The target is a bacterial DUF4926 domain-containing protein: MAAYRELDTVVLRHDIPAAGLKVGDLGAVVHVYAPEAVEVEFVTASGRTQALLTLPVGDVRPVRDNDLLAVRSTAPVQGAA

The starting binder is an antibody Fv: VH: EVQLLESGGDLIQPGGSLRLSCAASGVTISSNNMSWVRQAPGKGLEWVSIIYAGGSTAYADSVKGRFTISRDNSKNTLYLQMHSLRAEDTAVYYCARIDKTGGLDVWGKGTTVTVSS VL: DIVMTQSPSFLSASVGDRVTITCRASQGIYNFLAWYQQKPGKAPKLLIQAASSLQSGVPSRFSGSGSGTEFTLTISSLQPEDFATYYCQQDYNAQRTFGQGTKVEIK

Numbering runs sequentially along each chain rather than following an antibody scheme. Binder residues are marked heavy or light, and unmarked residues belong to the target. All structures and outcomes here are computed predictions, with no experimental check.

The site lies mostly on strands. The light chain follows the stretch from L52 to P56, where light D91, light Y92 and light A94 hydrogen-bond through their backbones. Light F32 rests against A37, T54, L55 and P56, and light Y30 reaches H14, P56 and D59. The heavy chain covers V30, H31, Y33, A34 and E39, while light R96 pairs with E39 and hydrogen-bonds to Y33. Each variant is built on the best design so far, called the template, and compared with it.

Problem: What does light F32M + light Y92F do?

Solution: The calculation strongly disfavors it. In the template, light F32 covers the patch around L55 and light Y92 lies against L53 and T54. The variant cannot be placed reliably, so its contacts are unknown. A flexible methionine may be a poor substitute for a flat ring, but the loss of the tyrosine hydroxyl could also matter.

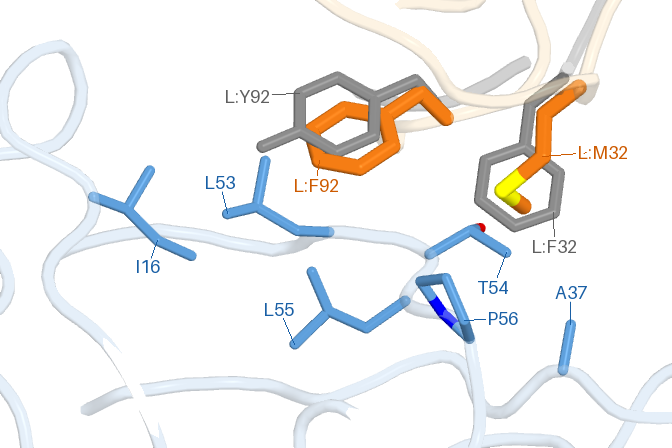
Light F32M + light Y92F laid onto the template's pose near A37 and L53 to P56, with old side chains gray, new ones orange and target residues blue. Here and below, any dashes link polar atoms that lie close in one sampled model; the text counts only contacts that most of the models share.

Problem: How does light Y30K + light Y92Q fare?

Solution: It is heavily disfavored, and again no dependable pose emerges. The pair removes the ring against P56, the hydroxyl bonded to H14 and D59, and the ring against L53. Lysine might seem a natural partner for D59, but any such benefit is not enough here.

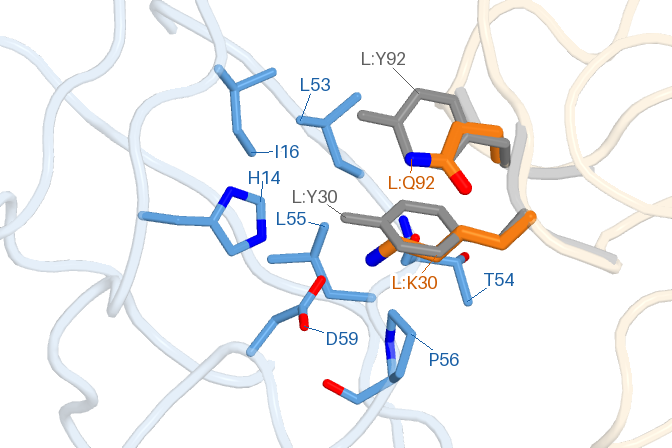
Light Y30K + light Y92Q laid onto the template's pose near H14, L53 to P56 and D59.

Problem: What happens with light D91N, in CDR-L3?

Solution: The calculation favors it, and it becomes the template. Both residues hydrogen-bond to T54 through the backbone, and neighboring light Y92 actually loses its packing against T54. The contacts do not explain the gain, though a neutral amide may be easier to accommodate here than a charge.

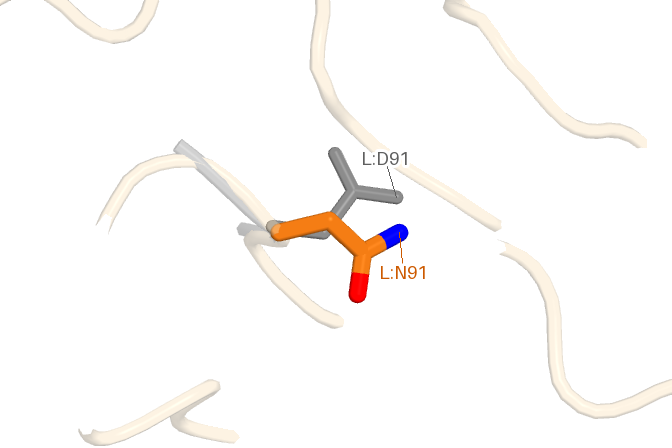
Light D91N, with no target residue near enough to be drawn.

Problem: And the opposite exchange two positions along, light N93D?

Solution: This is favored too, and is carried forward. The asparagine only grazes L52 and L53 in the current template, whereas the aspartate settles against L53. Closer packing may help, but no salt bridge appears to explain why an acid should suit this spot.

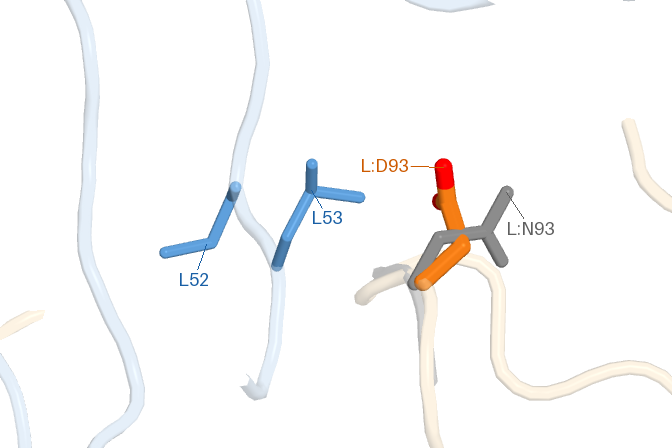
Light N93D beside L52 and L53.

Problem: What is the effect of heavy I98D, in CDR-H3?

Solution: The mutation is disfavored. The isoleucine only brushes Y33, and the aspartate gains a hydrogen bond to it. However, heavy N33 loses its own bond to Y33, and heavy K100 and heavy T101 both let go of A34. The new bond seems to come at the price of a well-seated loop.

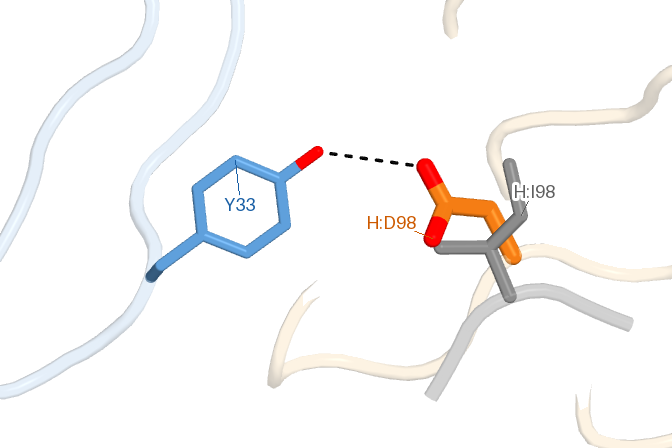
Heavy I98D beside Y33.

Problem: How does the calculation treat heavy Y52T, in CDR-H2?

Solution: It disfavors the change. The tyrosine lies against V30 and E39 and hydrogen-bonds to E39, while the shorter threonine keeps only V30. Other residues gain contacts: heavy N33 bonds to E39, heavy S56 bonds to E41, and heavy I98 leans on Y33. These apparently cannot replace a side chain that supplies both a broad surface and a well-placed hydroxyl.

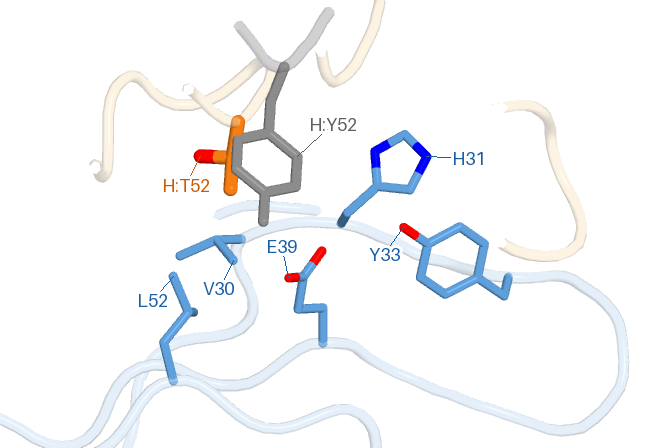
Heavy Y52T among V30, H31, Y33, E39 and L52.

Problem: What comes of heavy A53P + heavy T101M?

Solution: The pair is favored, and both mutations join the template. Heavy A53 has no lasting contact, but the proline rests against H31 and may also stiffen CDR-H2. The methionine keeps the threonine's contact with A34, and heavy K100 now presses against A34 as well. The gain plausibly comes from snugger packing, though it cannot be assigned to either mutation alone.

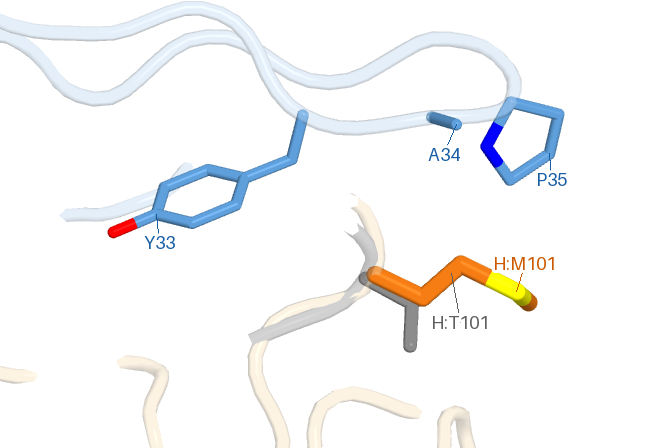
Heavy T101M near Y33, A34 and P35.

Problem: What about heavy M101T + heavy L104M?

Solution: The calculation is essentially indifferent, so the template stays. The restored threonine only skims Y33 and A34, and heavy position 104 makes no steady contact as either residue. This hints that heavy P53 matters more than heavy M101, although heavy L104M could be masking a loss.

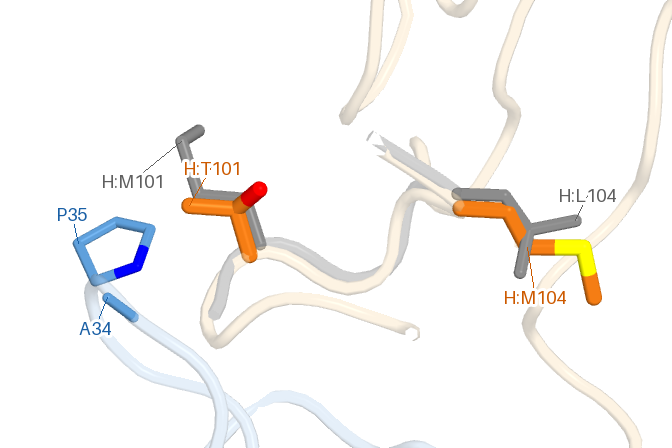
Heavy M101T + heavy L104M, with A34 and P35.

Problem: What does light Y30N do, in CDR-L1?

Solution: It is disfavored. Asparagine still touches P56, but the tyrosine's hydrogen bond to D59 is gone. The amide can donate a hydrogen bond, yet it is probably too short to reach.

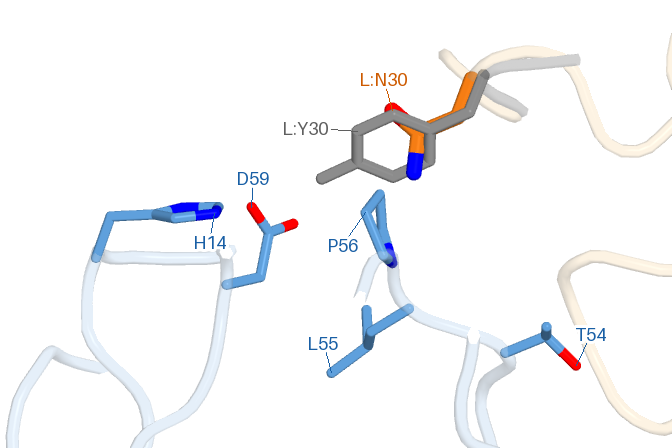
Light Y30N near H14, T54 to P56 and D59.

Problem: How does heavy G54A + light F32V compare with the template?

Solution: The calculation disfavors it by a wide margin. Valine keeps T54 but gives up the ring's contacts with A37, L55 and P56. Heavy position 54 stays peripheral, going from a glancing touch on E6 to glancing touches on E6 and L7. The uncovered hydrophobic patch is the likelier cause, though replacing a loop glycine may carry its own cost.

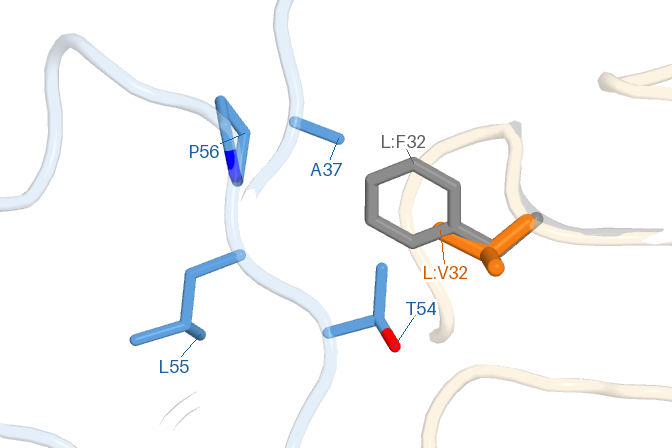
Light F32V facing A37, T54, L55 and P56.

Problem: What happens with light Y30D?

Solution: This mutation is strongly disfavored, and the complex can no longer be modelled with confidence. Aspartate removes the ring that lies on P56 and would bring a negative charge near D59, the tyrosine's hydrogen-bond partner. Repulsion could explain why the setback is larger than with asparagine.

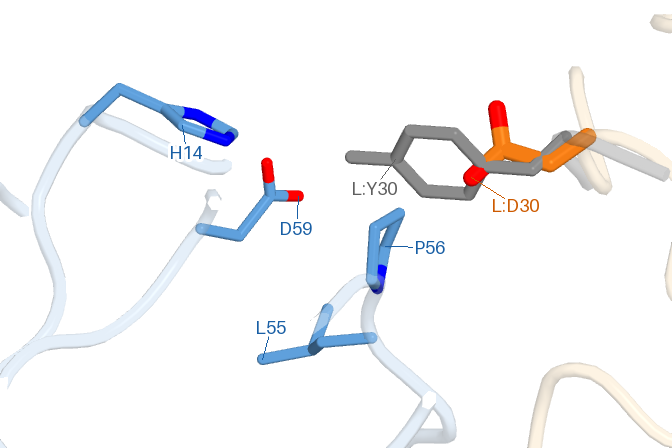
Light Y30D near H14, L55, P56 and D59.

Problem: What is the outcome of light Y30F + light D93Y?

Solution: The pair is sharply disfavored. Phenylalanine stays against P56 but has no hydroxyl for D59. The new tyrosine touches A19 as well as L53, and light Y92 regains T54, while heavy P53 slips off H31. The missing bond to D59 fits the pattern at light position 30, but the bulky light Y93 may share the blame.

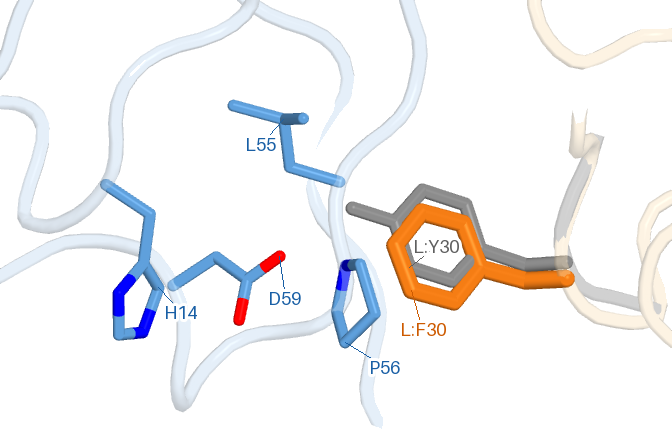
Light Y30F near H14, L55, P56 and D59.

Problem: How does light Y92Q fare on its own?

Solution: The calculation disfavors it. Glutamine keeps the backbone pairing with T54 and adds another hydrogen bond to that residue's backbone, but the contact with L53 disappears. Covering the leucine with a ring seems to be worth more than the extra polar bond.

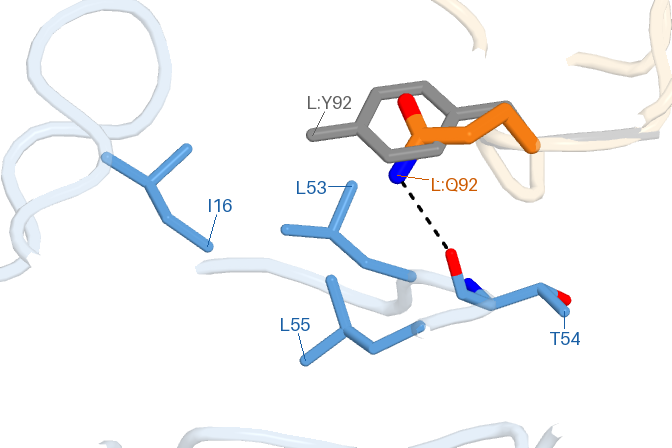
Light Y92Q near I16, L53, T54 and L55.

Problem: What does heavy N33T + heavy G102W do?

Solution: It is disfavored by a large margin. Threonine keeps the hydrogen bond to H31 but loses the asparagine's packing there and its bond to Y33. Tryptophan leans on Y33, which the glycine hardly reaches. Meanwhile heavy P53 leaves H31, and heavy K100 and heavy M101 lose their packing against A34. The large ring may push the heavy loops away, though the two mutations cannot be separated.

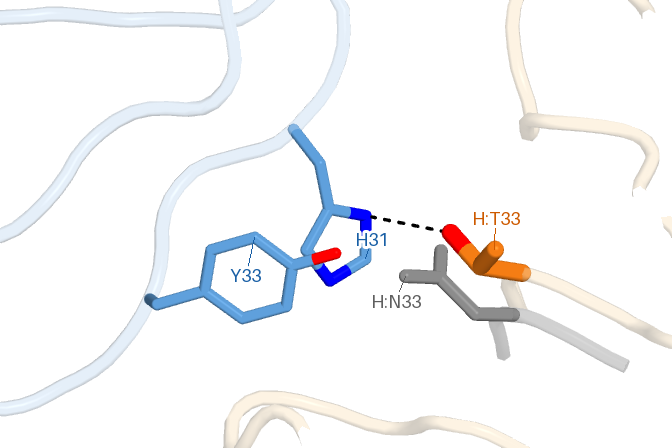
Heavy N33T beside H31 and Y33.

Problem: How is light F32Y + light R96K received?

Solution: The calculation strongly disfavors it, conservative as both mutations look. Tyrosine holds T54 and P56 but loses A37 and L55, perhaps because its hydroxyl fits that nonpolar surface poorly. Lysine preserves the salt bridge to E39 but not arginine's hydrogen bond to Y33. Heavy K100 and heavy M101 also come away from A34. Either mutation could be responsible.

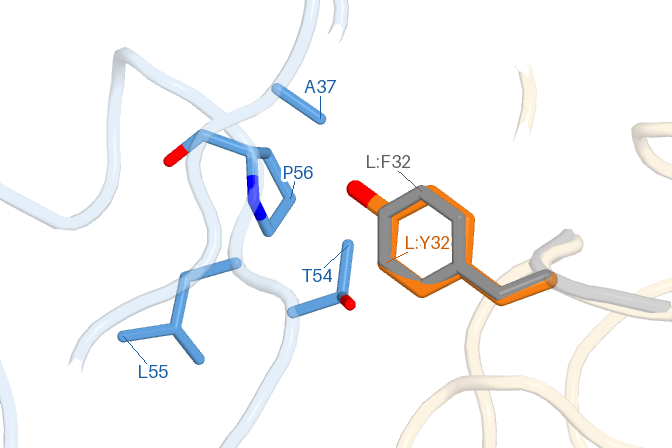
Light F32Y facing A37, T54, L55 and P56.

Problem: What follows from heavy G102T + light N91V?

Solution: The pair is neither favored nor disfavored, and the template is kept. Threonine makes a fuller contact with Y33 than glycine does, while heavy K100 loses its packing against A34. Valine retains the bond to T54, as expected for a contact made by the backbone. Both positions appear to have some latitude, unless opposing effects cancel.

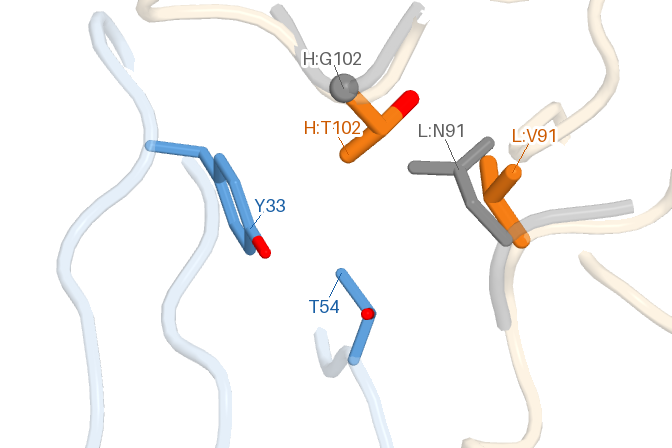
Heavy G102T + light N91V, with Y33 and T54.

The best design overall carries heavy A53P + heavy T101M + light D91N + light N93D. The calculation greatly favors it over the start and models its interface with confidence.

Its sequence is: VH: EVQLLESGGDLIQPGGSLRLSCAASGVTISSNNMSWVRQAPGKGLEWVSIIYPGGSTAYADSVKGRFTISRDNSKNTLYLQMHSLRAEDTAVYYCARIDKMGGLDVWGKGTTVTVSS VL: DIVMTQSPSFLSASVGDRVTITCRASQGIYNFLAWYQQKPGKAPKLLIQAASSLQSGVPSRFSGSGSGTEFTLTISSLQPEDFATYYCQQNYDAQRTFGQGTKVEIK

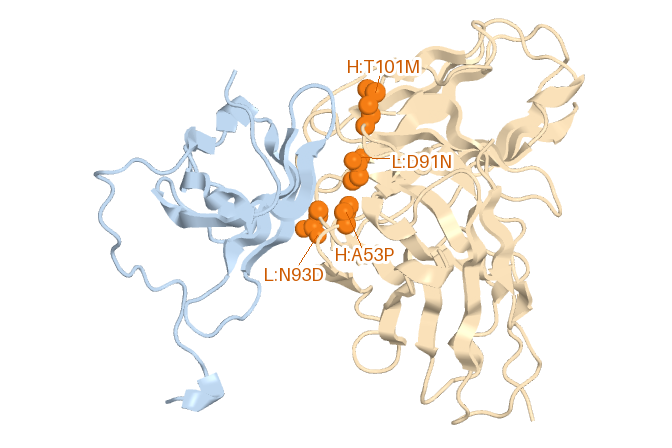
The whole final complex, with the target pale blue, the binder pale orange and the side chains that differ from the start as orange spheres.

Along the stretch from L52 to P56, the predictions favor backbone hydrogen bonds from light positions 91, 92 and 94, flanked by aromatic rings. Light Y30 supplies a ring for P56 and a hydroxyl for D59, and light Y92 covers L53. Phenylalanine appears to suit light position 32, although every replacement there comes with a second mutation. Asparagine is preferred to aspartate at light position 91, and the reverse holds at light position 93.

Around H31, Y33 and E39, the predictions favor side chains that serve several partners at once: heavy Y52 for V30 and E39, heavy N33 for H31 and Y33, and light R96 for Y33 and E39. Heavy P53 and heavy M101 are favored as a pair, resting against H31 and A34, while the backbone of heavy K100 bonds to A34.

The changes to avoid, by these predictions, are shrinking the contact aromatics, placing an acid near D59, and gaining a contact with Y33 at the expense of the hold that CDR-H3 has on A34.